The target was glutaredoxin-1 from Trichuris: MSDAMSFVKKLISSKKVVVFTKRSCPYCANVVKVLSFYDLPEDNFEVIDLEDRPDYDAIMGSLKELTGARTVPRVFINEKSIGGSTDLDKIHKSGELGRMLEDLGLTS

The starting antibody Fv had a heavy chain (HC) and a light chain (LC), each numbered sequentially: VH: EVKLQESGGGLVQPGGSLKLSCATSGFTFSRRAMYWVRQTPEKRLEWVAYINSNGLATYYPDTVKGRFTISRDNAKNTLYLQMSRLKSEDTAMYYCARPEYLNVLVYWGQGTTVTVSS VL: DIVLTQSPSSLSASLGDTITITCHASQNIYIFLSWYQQKPGNIPKLLIYKISNLHTGVPSRFSGSGSGTGFTLTISSLQPEDIATYYCQQNLETEGTFGGGTKLEIK

Computed backbone of the complex, before any changes:
């Protein structure tokens, strides 16, 4: 397992909700805003900022291998790939995201 | 018991500034998002500002963006609203509120009145 | 911005009546519709969230329905304590907007 793959897998398992982002990315800002709607506990939610990392291409290659997509944002909930901004929006609007987070004990 | 108490309202001239405070108790303030909501003399309710639990995400409607700044001091359990370049249309009762699941506003303070008049 | 239009702006009804108040959204707001009651001289109080879920302590004579862009608050068996202004709110995003309010009077 590459250093990048090992790092990515460790991050995905580190908290219940993990998002790989770049702070300059508008779609990433949207994902953070949607998740902020639920005001998740800080110890269960991590935003990984990949902006300016020298290992960015290796990390995105690992994310492509895991999820099929090489773009940010990449959203994981309970170690499962949710997808990007459009995928998260869809399950938010349907009520499914709220139900997922509630089942994990993450809503107030 | 959840308690929210606003203060700092008063009479101010157009173009002036005012800082509102909301003292909180009865819950872990640092783990909760907060809103400011105002009620105009015409009885319209308008959200004014949002801040997440750690203070890193803030949102405003266009009507106040660039003029109002929401902030919090989690060590003091206090929410703030810094208002500047005030206009007559900012005259309202200002409430702090704590959202619950789905950002529904369950807990409201008693409000503090801001009057912007020459 | 999502605009909520309430109808009627005011209404007068008799004790024991059933009344309805409507809220129309300028776009689909899915499940994210709440209703608040504000009695004269009081702060707003949550009645209903997620279209039809009664908040704790709210009498069962209150009910909510709707989907998409059209929503209804129904109050059956009107009581004297129901004199209030009622507001809808959309919560699709953190930027929750309110309807203009419906003032209910009991004659």
């Amino acid at each position: 397992m590459s250093d990048a793959m090992s790092f990515v897998k460790k991050l995905i398992s580190s908290k219940k909700v993990v998002v790989f982002t770049k702070r300059s990315c508008p779609y990433c800002a949207n994902v953070v805003k949607v998740l902020s709607f639920y005001d998740l506990p800080e110890d269960n939610f991590e935003v990984i900022d990949l902006e300016d990392r020298p290992d960015y291409d290796a990390i995105m290659g690992s994310l492509k291998e895991l999820t099929g997509a090489r773009t940010v944002p990449r959203v994981f909930i309970n170690e499962k790939s949710i997808g990007g901004s459009t995928d998260l929006d869809k399950i938010h609007k349907s009520g499914e995201l709220g139900r997922m987070l509630e089942d994990l004990g993450l809503t107030s | 018991e959840v308690k929210l108490q606003e203060s700092g309202g008063g009479l101010v001239q157009p173009g002036g500034s005012l800082k509102l405070s909301c003292a909180t108790s009865g819950f872990t303030f640092s783990r909760r998002a907060m809103y400011w909501v105002r009620q105009t003399p015409e009885k319209r309710l308008e959200w004014v500002a949002y801040i997440n639990s750690n203070g890193l995400a803030t949102y405003y409607p266009d009507t106040v963006k660039g003029r109002f700044t929401i902030s919090r001091d989690n060590a003091k359990n206090t929410l703030y609203l810094q208002m500047s370049r005030l206009k007559s249309e900012d005259t309202a009762m200002y409430y702090c509120a704590r959202p619950e699941y789905l950002n529904v506003l369950v807990y409201w303070g008693q409000g503090t009145t801001v009057t912007v008049s020459s | 911005d999502i605009v909520l239009t309430q109808s009627p702006s005011s209404l007068s009804a008799s004790l024991g009546d059933t009344i309805t108040i409507t809220c129309h959204a300028s776009q689909n707001i899915y499940i994210f519709l709440s209703w608040y009651q504000q009695k004269p001289g009081n702060i707003p109080k949550l009645l209903i969230y997620k279209i039809s879920n009664l908040h704790t302590g709210v009498p069962s004579r209150f009910s909510g329905s709707g989907s998409g862009t059209g929503f209804t608050l129904t109050i059956s068996s009107l009581q004297p304590e129901d004199i209030a202004t009622y507001y809808c709110q959309q919560n699709l995003e953190t930027e929750g907007t309110f309807g203009g309010g419906t003032k209910l009077e009991i004659k």

All structures and binding effects here were computed, and would need experiments to confirm them.

The first design was HC Y101->D + LC F32->E + LC N91->S. HC Y101 had rested on target T107, LC F32 had lain against target F37, H92 and K93, and LC N91 had grazed target F37. Predicted affinity decreased relative to the parent, meaning the best design so far, and the replacements were dropped. No reliable binding pose emerged. Trading aromatic rings for carboxylates may have removed useful packing.

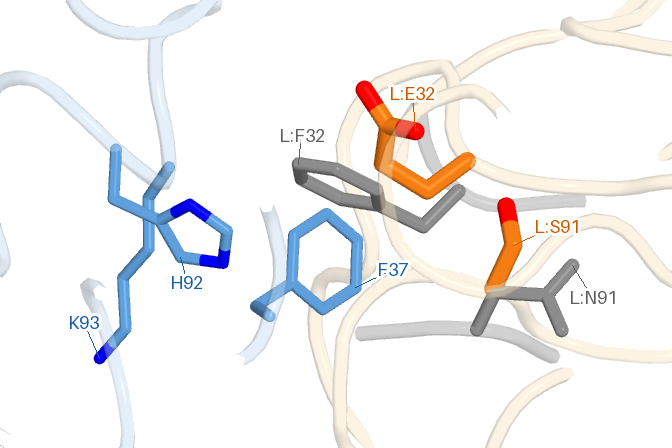
LC F32->E + LC N91->S overlaid on the parent's pose near target F37, H92 and K93, with old side chains gray, new ones orange and target residues blue. Only one of the repeated predictions is pictured each time, with dashes for its possible hydrogen bonds; the text follows the consensus of the predictions, so the two can differ.

The second design was LC I31->A + LC T94->V. LC I31 had brushed target G95, and LC T94, in the third light-chain loop, had leaned on target F37. With these replacements, the modelled binder appeared to bind much more tightly, and it became the parent. LC A31 made no lasting contact, while LC V94 fitted against target K33, S36 and F37. Valine is about threonine's size, with a methyl in place of the hydroxyl, which probably suited the nonpolar atoms along this helix, although neither replacement was tested alone.

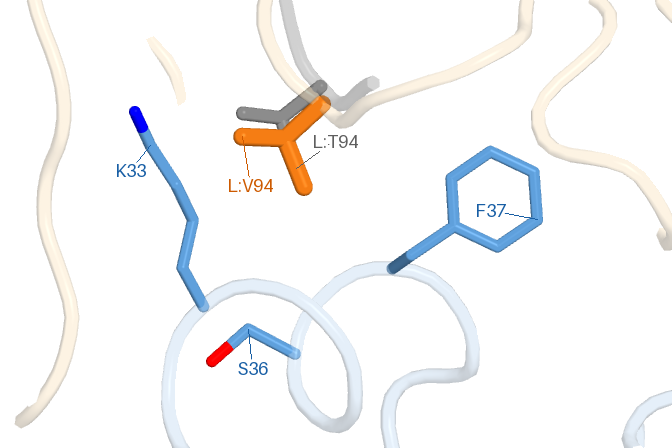
LC T94->V beside target K33, S36 and F37.

Next came HC R32->K + LC A31->E + LC E95->D. HC R32 had rested on target S108, LC A31 had lacked a partner, and LC E95 had both lain against target K33 and formed a salt bridge with it. Carrying these, the binder was expected to attach more firmly, so all three were kept. The shorter LC D95 preserved the bridge, HC K32 skimmed target D39 and S108, and LC E31 skimmed target G95. Elsewhere, HC Y59 gained packing against target S36 and HC L102 against target F37 and Y38, while HC Y101 lost target T107. The benefit may have come from this resettling.

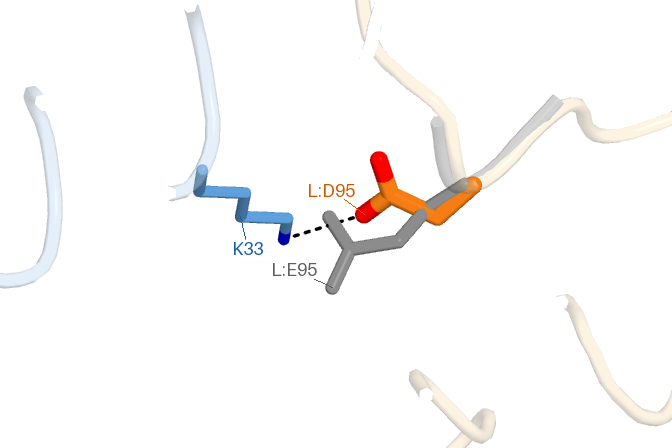
LC E95->D beside target K33.

The fourth design was HC L56->I + LC V94->L + LC D95->I. HC L56 had just reached target E42, LC V94 had sat on target F37, and LC D95 had paired with target K33. Computed affinity fell sharply, and the parent stayed. HC I56 still grazed target E42 and LC L94 met target S36 and F37, but LC I95 had no stable contact. LC E93 also lost its own salt bridge to target K33, and LC F32 slipped off target H92. Leaving that lysine without acidic partners was a likely cost.

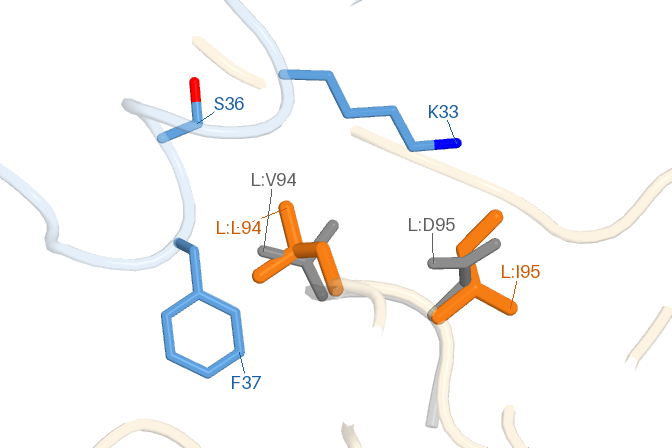
LC V94->L + LC D95->I with target K33, S36 and F37.

The fifth combined HC A57->V + LC N53->T + LC V94->L. HC A57 had brushed target S36, LC N53 had made no regular contact, and LC V94 had touched target F37. In the prediction, this binder appeared to bind less tightly and was set aside. HC V57 grazed target V32 and S36, LC T53 stayed unengaged, and LC L94 covered target K33, S36 and F37. HC N54 gained a hydrogen bond to target E42, but HC Y59 and HC L102 lost some packing. Perhaps the longer leucine nudged the heavy chain out of place.

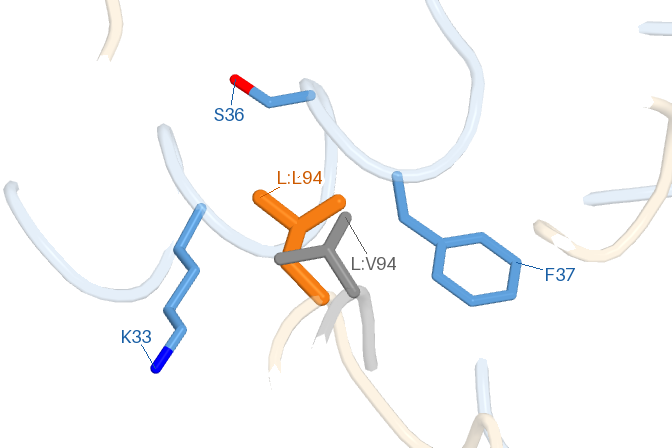
LC V94->L against target K33, S36 and F37.

Then came HC S53->Y + LC F32->M + LC L92->F. HC S53 had hydrogen-bonded to target D39, and LC F32 had covered target F37, H92 and K93. LC L92 had leaned on target K93 while its backbone bonded to target H92. The binder was predicted to attach far less firmly, leaving the parent in place. There was no trustworthy pose to inspect, but tyrosine may have been too bulky where a small serine had met the target's aspartate.

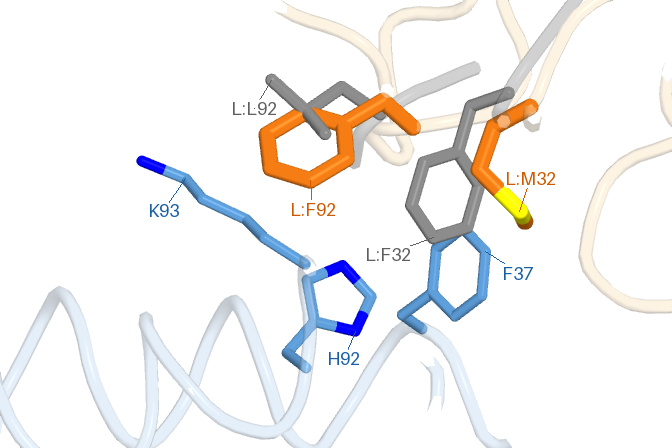
LC L92->F + LC F32->M overlaid on the parent's pose, with target F37, H92 and K93.

The seventh design paired HC L102->T + LC Y30->W. HC L102, in the third heavy-chain loop, had nestled among target F37, Y38 and T107, and LC Y30 had lain along target K93. Predicted affinity dropped steeply against the parent, and the pair was discarded. The binder could not be placed with confidence. Threonine may have offered too little nonpolar surface, or tryptophan may have needed too much room.

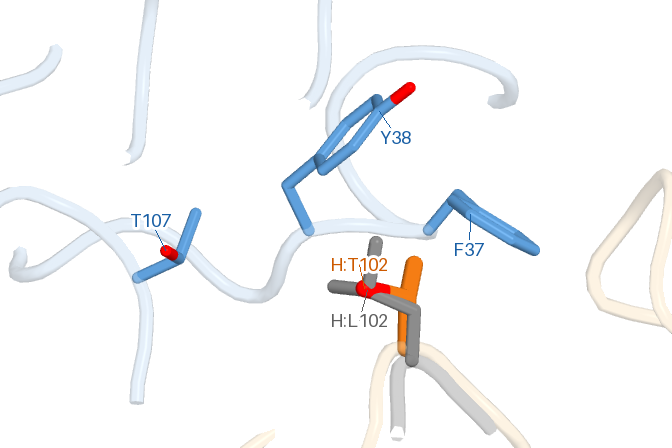
HC L102->T near target F37, Y38 and T107.

The eighth was HC A57->G + HC N103->Y + LC L92->W. HC A57 had grazed target S36, HC N103 had touched target F37 and hydrogen-bonded to its backbone, and LC L92 had engaged target H92 and K93. With these, the modelled binder appeared to bind far less tightly and was not kept. Its pose was uncertain. Large rings could have crowded the surface around target F37 and H92, and the asparagine's amide was gone too.

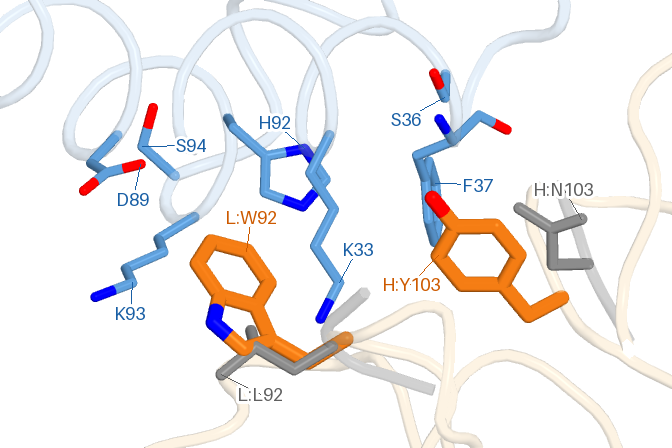
LC L92->W + HC N103->Y overlaid on the parent's pose, near target F37, H92 and K93.

The ninth design was HC K32->R + HC A57->V + LC D95->L. HC K32 had lightly touched target D39 and S108, HC A57 had brushed target S36, and LC D95 had bridged to target K33. Carrying these, the binder was expected to attach much less firmly, so the parent stood. HC R32 settled on target S108 and HC V57 still only brushed target S36. LC L95 found no steady partner, and LC E93 again lost its bridge to target K33. As in the fourth design, a hydrophobic residue at LC 95 accompanied a large loss, suggesting that the charge mattered.

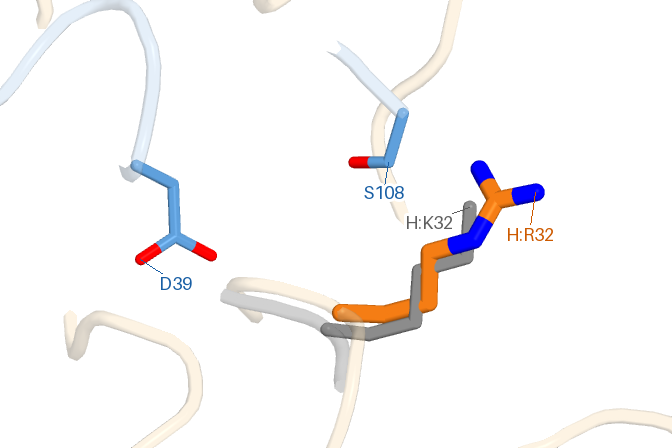
HC K32->R beside target D39 and S108.

The tenth was LC Y30->D + LC F32->S + LC N91->V. LC Y30 had rested on target K93, LC F32 on target F37, H92 and K93, and LC N91 had skimmed target F37. Computed affinity decreased greatly, and the design was dropped. No dependable pose was found. An aspartate near a lysine might sound attractive, but any attraction apparently failed to make up for removing both rings.

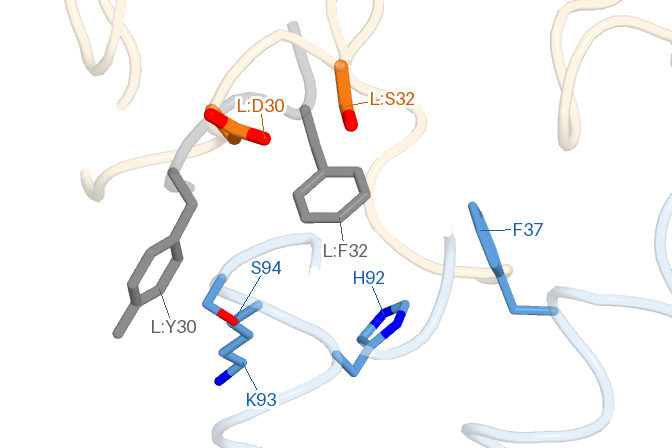
LC F32->S + LC Y30->D with target F37, H92, K93 and S94.

After that came HC Y59->T + LC Y30->V + LC L92->W. HC Y59 had lain across target K33 and S36, LC Y30 had touched target K93, and LC L92 had met target H92 and K93. The binder appeared, by computation, to bind much less tightly, and the parent was retained. The new contacts could not be established. Tyrosine rings can cover the hydrocarbon stem of a lysine, which short branched residues probably did poorly, though the tryptophan could also have been responsible.

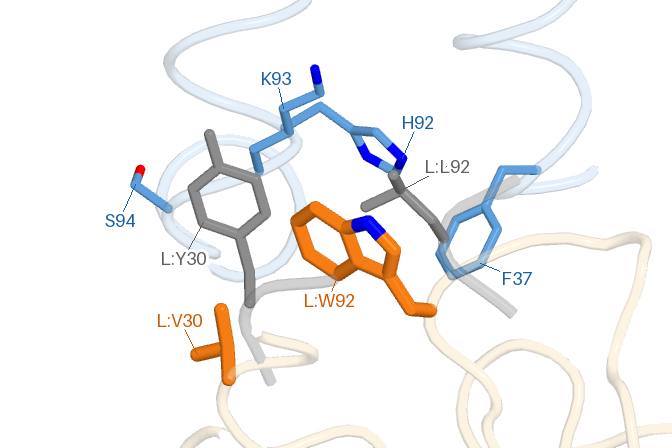
LC L92->W + LC Y30->V near target F37, H92, K93 and S94.

The twelfth design was HC N52->H + HC S53->Y + LC Y30->D. HC N52 had grazed target D39, HC S53 had hydrogen-bonded to it, and LC Y30 had leaned on target K93. This binder was predicted to attach far less firmly and was rejected. It had no well-defined pose. Bulkier side chains may have shut out target D39, but the loss of LC Y30 clouded that reading.

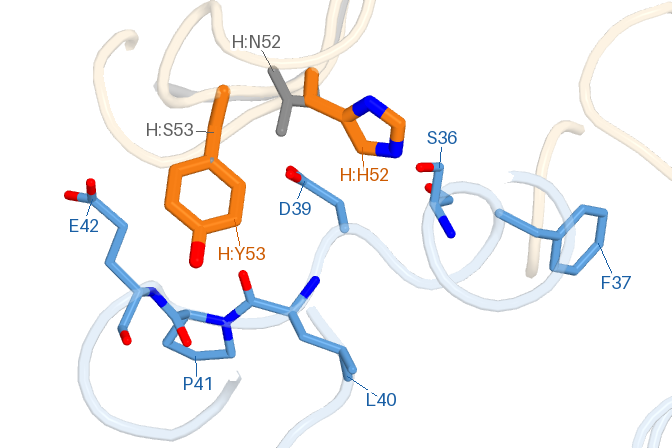
HC N52->H + HC S53->Y overlaid on the parent's pose, around target D39, L40, P41 and E42.

The thirteenth was HC N54->S + HC A57->L + HC V106->A. HC N54 had just reached target E42, HC A57 had just reached target S36, and HC V106 had made no consistent contact. Predicted affinity was roughly maintained, and the parent stayed. HC S54 still skimmed target E42 and HC A106 remained unengaged, while HC L57 packed against target V32 and HC L56 against target E42. The contacts did not explain why this extra packing brought no gain.

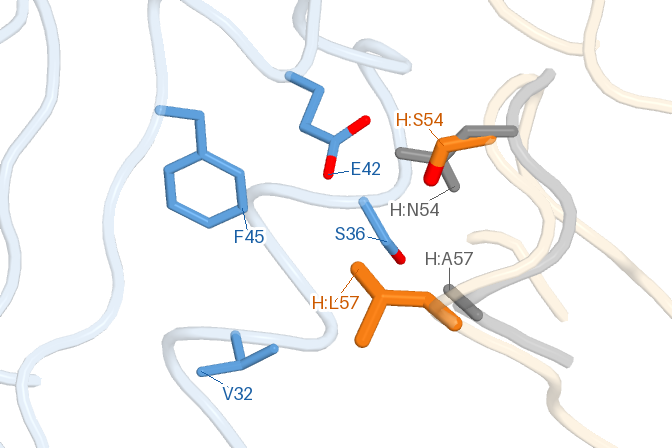
HC A57->L + HC N54->S with target V32, S36, E42 and F45.

Next was HC Y50->F + HC Y59->N, both in the second heavy-chain loop. HC Y50 had hydrogen-bonded to the backbone of target S36, and HC Y59 had covered target K33 and S36. With this pair, the modelled binder appeared to bind far less tightly, and neither replacement was kept. The pose was unresolved. Phenylalanine lacks the bonding hydroxyl and asparagine lacks the broad ring, so either could have loosened the hold on this helix.

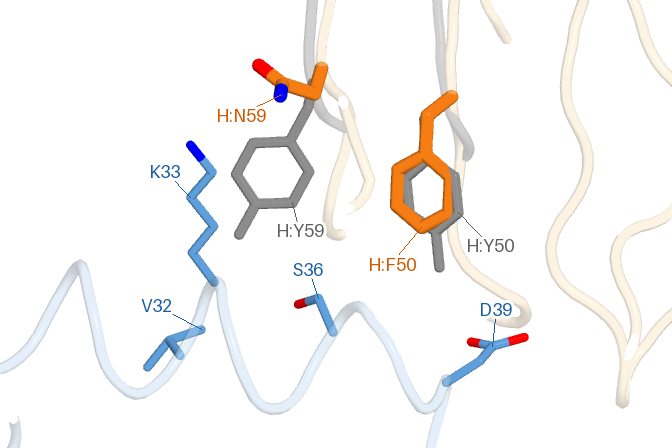
HC Y59->N + HC Y50->F near target V32, K33, S36 and D39.

The fifteenth design was HC A57->V + LC E31->D + LC E93->Y. HC A57 had brushed target S36, and LC E31 target G95. LC E93 had bridged to target K33 while sitting near the like charge of target D89. Carrying these, the binder was expected to attach more firmly, and it became the parent. LC Y93 lay against target V34, D89 and H92 and hydrogen-bonded to that aspartate, HC V57 met target V32, and LC D31 had no lasting contact. HC Y50, HC Y101 and LC V94 gained packing, while HC Y59 and HC L102 gave some up. Turning a repulsion into a hydrogen bond plausibly outweighed the lost bridge, especially with LC D95 still serving target K33.

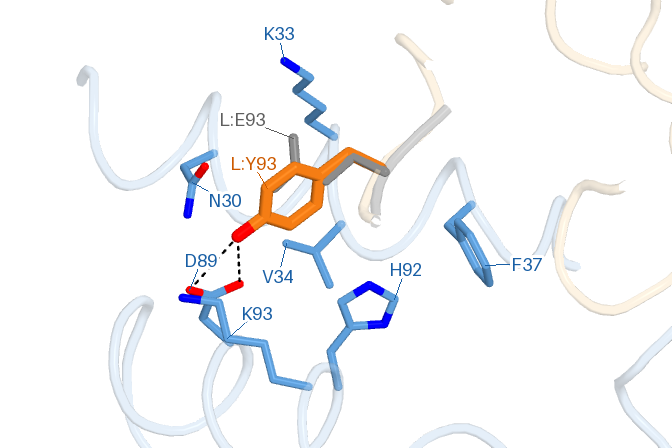
LC E93->Y among target K33, V34, D89 and H92.

The sixteenth was HC L102->Q + LC Y93->E. In this parent, HC L102 had only grazed target F37, while LC Y93 had engaged target V34, D89 and H92. Computed affinity decreased, so the parent stood. HC Q102 packed against target F37 and Y38, and LC E93 recovered both its bridge to target K33 and its unfavorable closeness to target D89. HC V57 and HC Y101 lost their packing. This supported a preference for tyrosine at LC 93, without isolating it.

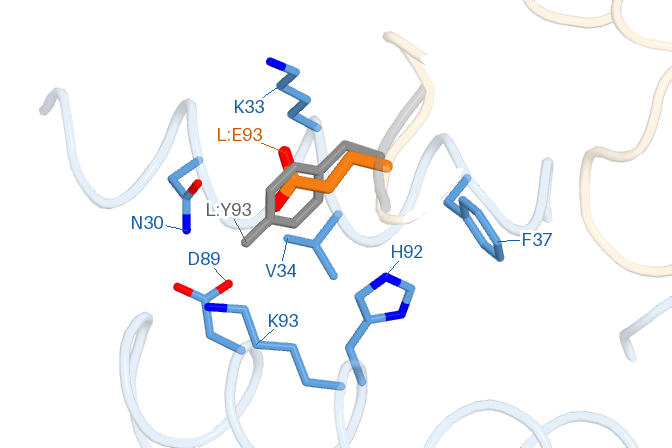
LC Y93->E among target K33, V34, D89 and H92.

Then came HC N103->E + LC Y93->S. HC N103 had rested on target F37, and LC Y93 had spanned target V34, D89 and H92. In the prediction, the binder appeared to bind much less tightly and was discarded. No convincing pose emerged. Serine was probably too short to fill the tyrosine's place, and glutamate may have put a poorly compensated charge beside the target's phenyl ring.

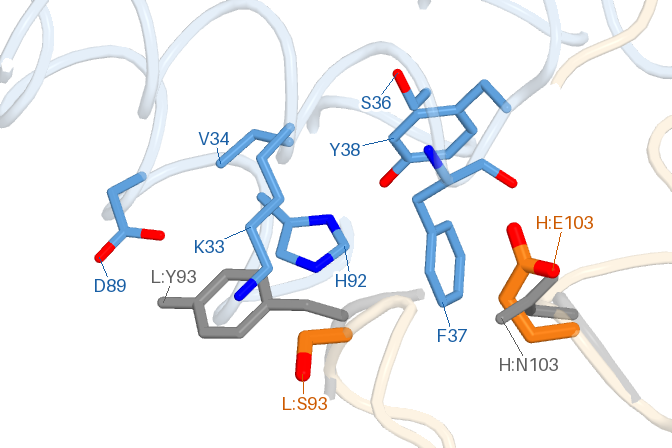
LC Y93->S + HC N103->E overlaid on the parent's pose, near target V34, F37, D89 and H92.

The eighteenth design was LC N53->K + LC Y93->E + LC V94->I. LC N53 had lacked a steady partner, LC Y93 had touched target V34, D89 and H92, and LC V94 had fitted against target K33, S36 and F37. Carrying these, the binder was predicted to attach far less firmly, and the parent remained. LC K53 stayed unengaged, LC E93 merely brushed target F37, and LC I94 kept target S36 and F37. HC N103 gained a hydrogen bond to the backbone of target F37, but HC Y50, V57 and Y59 all lost contacts. Removing the ring while enlarging its neighbor may have unseated the binder.

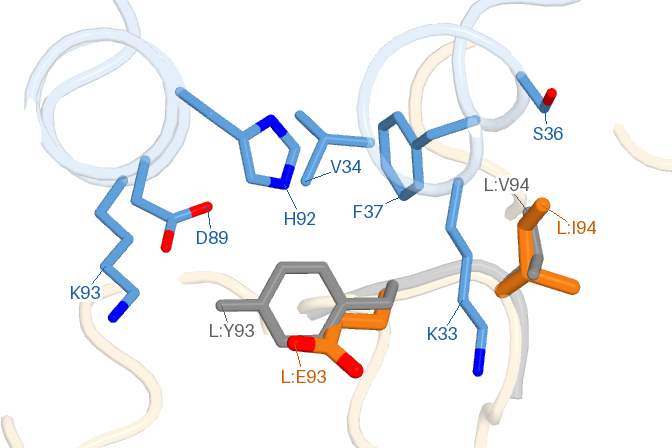
LC Y93->E + LC V94->I with target K33, V34, S36, F37, D89 and H92.

The best design overall was therefore the fifteenth, with a confidently modelled interface and much stronger predicted binding than the start. Its net replacements were HC R32->K + HC A57->V + LC I31->D + LC E93->Y + LC T94->V + LC E95->D.

Its sequence was: VH: EVKLQESGGGLVQPGGSLKLSCATSGFTFSRKAMYWVRQTPEKRLEWVAYINSNGLVTYYPDTVKGRFTISRDNAKNTLYLQMSRLKSEDTAMYYCARPEYLNVLVYWGQGTTVTVSS VL: DIVLTQSPSSLSASLGDTITITCHASQNIYDFLSWYQQKPGNIPKLLIYKISNLHTGVPSRFSGSGSGTGFTLTISSLQPEDIATYYCQQNLYVDGTFGGGTKLEIK

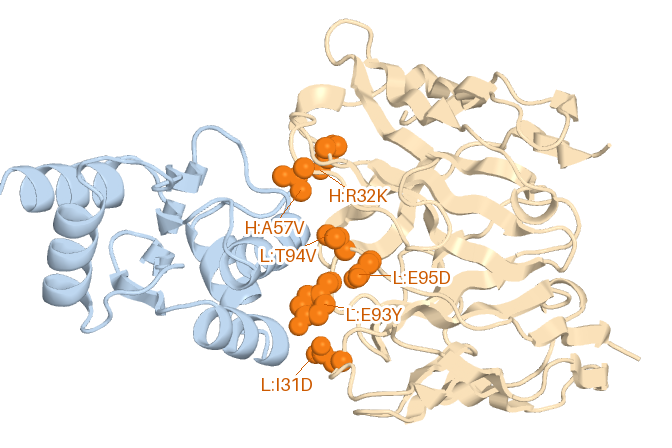
The whole final complex, with the target pale blue, the binder pale orange and side chains that differ from the start as orange spheres.

So what did this target want? Replacements always came in groups, so each preference was an inference. In the third light-chain loop, the predictions favored tyrosine at LC 93 to reach target V34, D89 and H92, a compact valine at LC 94 against target K33, S36 and F37, and an acid at LC 95 to pair with target K33. Nearby, they favored keeping the rings of LC Y30 on target K93 and LC F32 on target F37, H92 and K93, along with LC L92 and its backbone bond to target H92.

On the heavy chain, they favored keeping the small HC A33 and S53 around target D39, the tyrosines HC Y50 and Y59 along target S36 and K33, the neutral HC N103 on target F37, and HC Y101 on target T107. HC V57 added packing against target V32, though its value was less clear.

The changes to avoid, by these predictions, were hydrophobic residues in place of the acid at LC 95, an acid at LC 93 facing target D89, extra bulk at HC 53, LC 92 or LC 94, and small or charged replacements for the aromatic residues that covered the target's helices.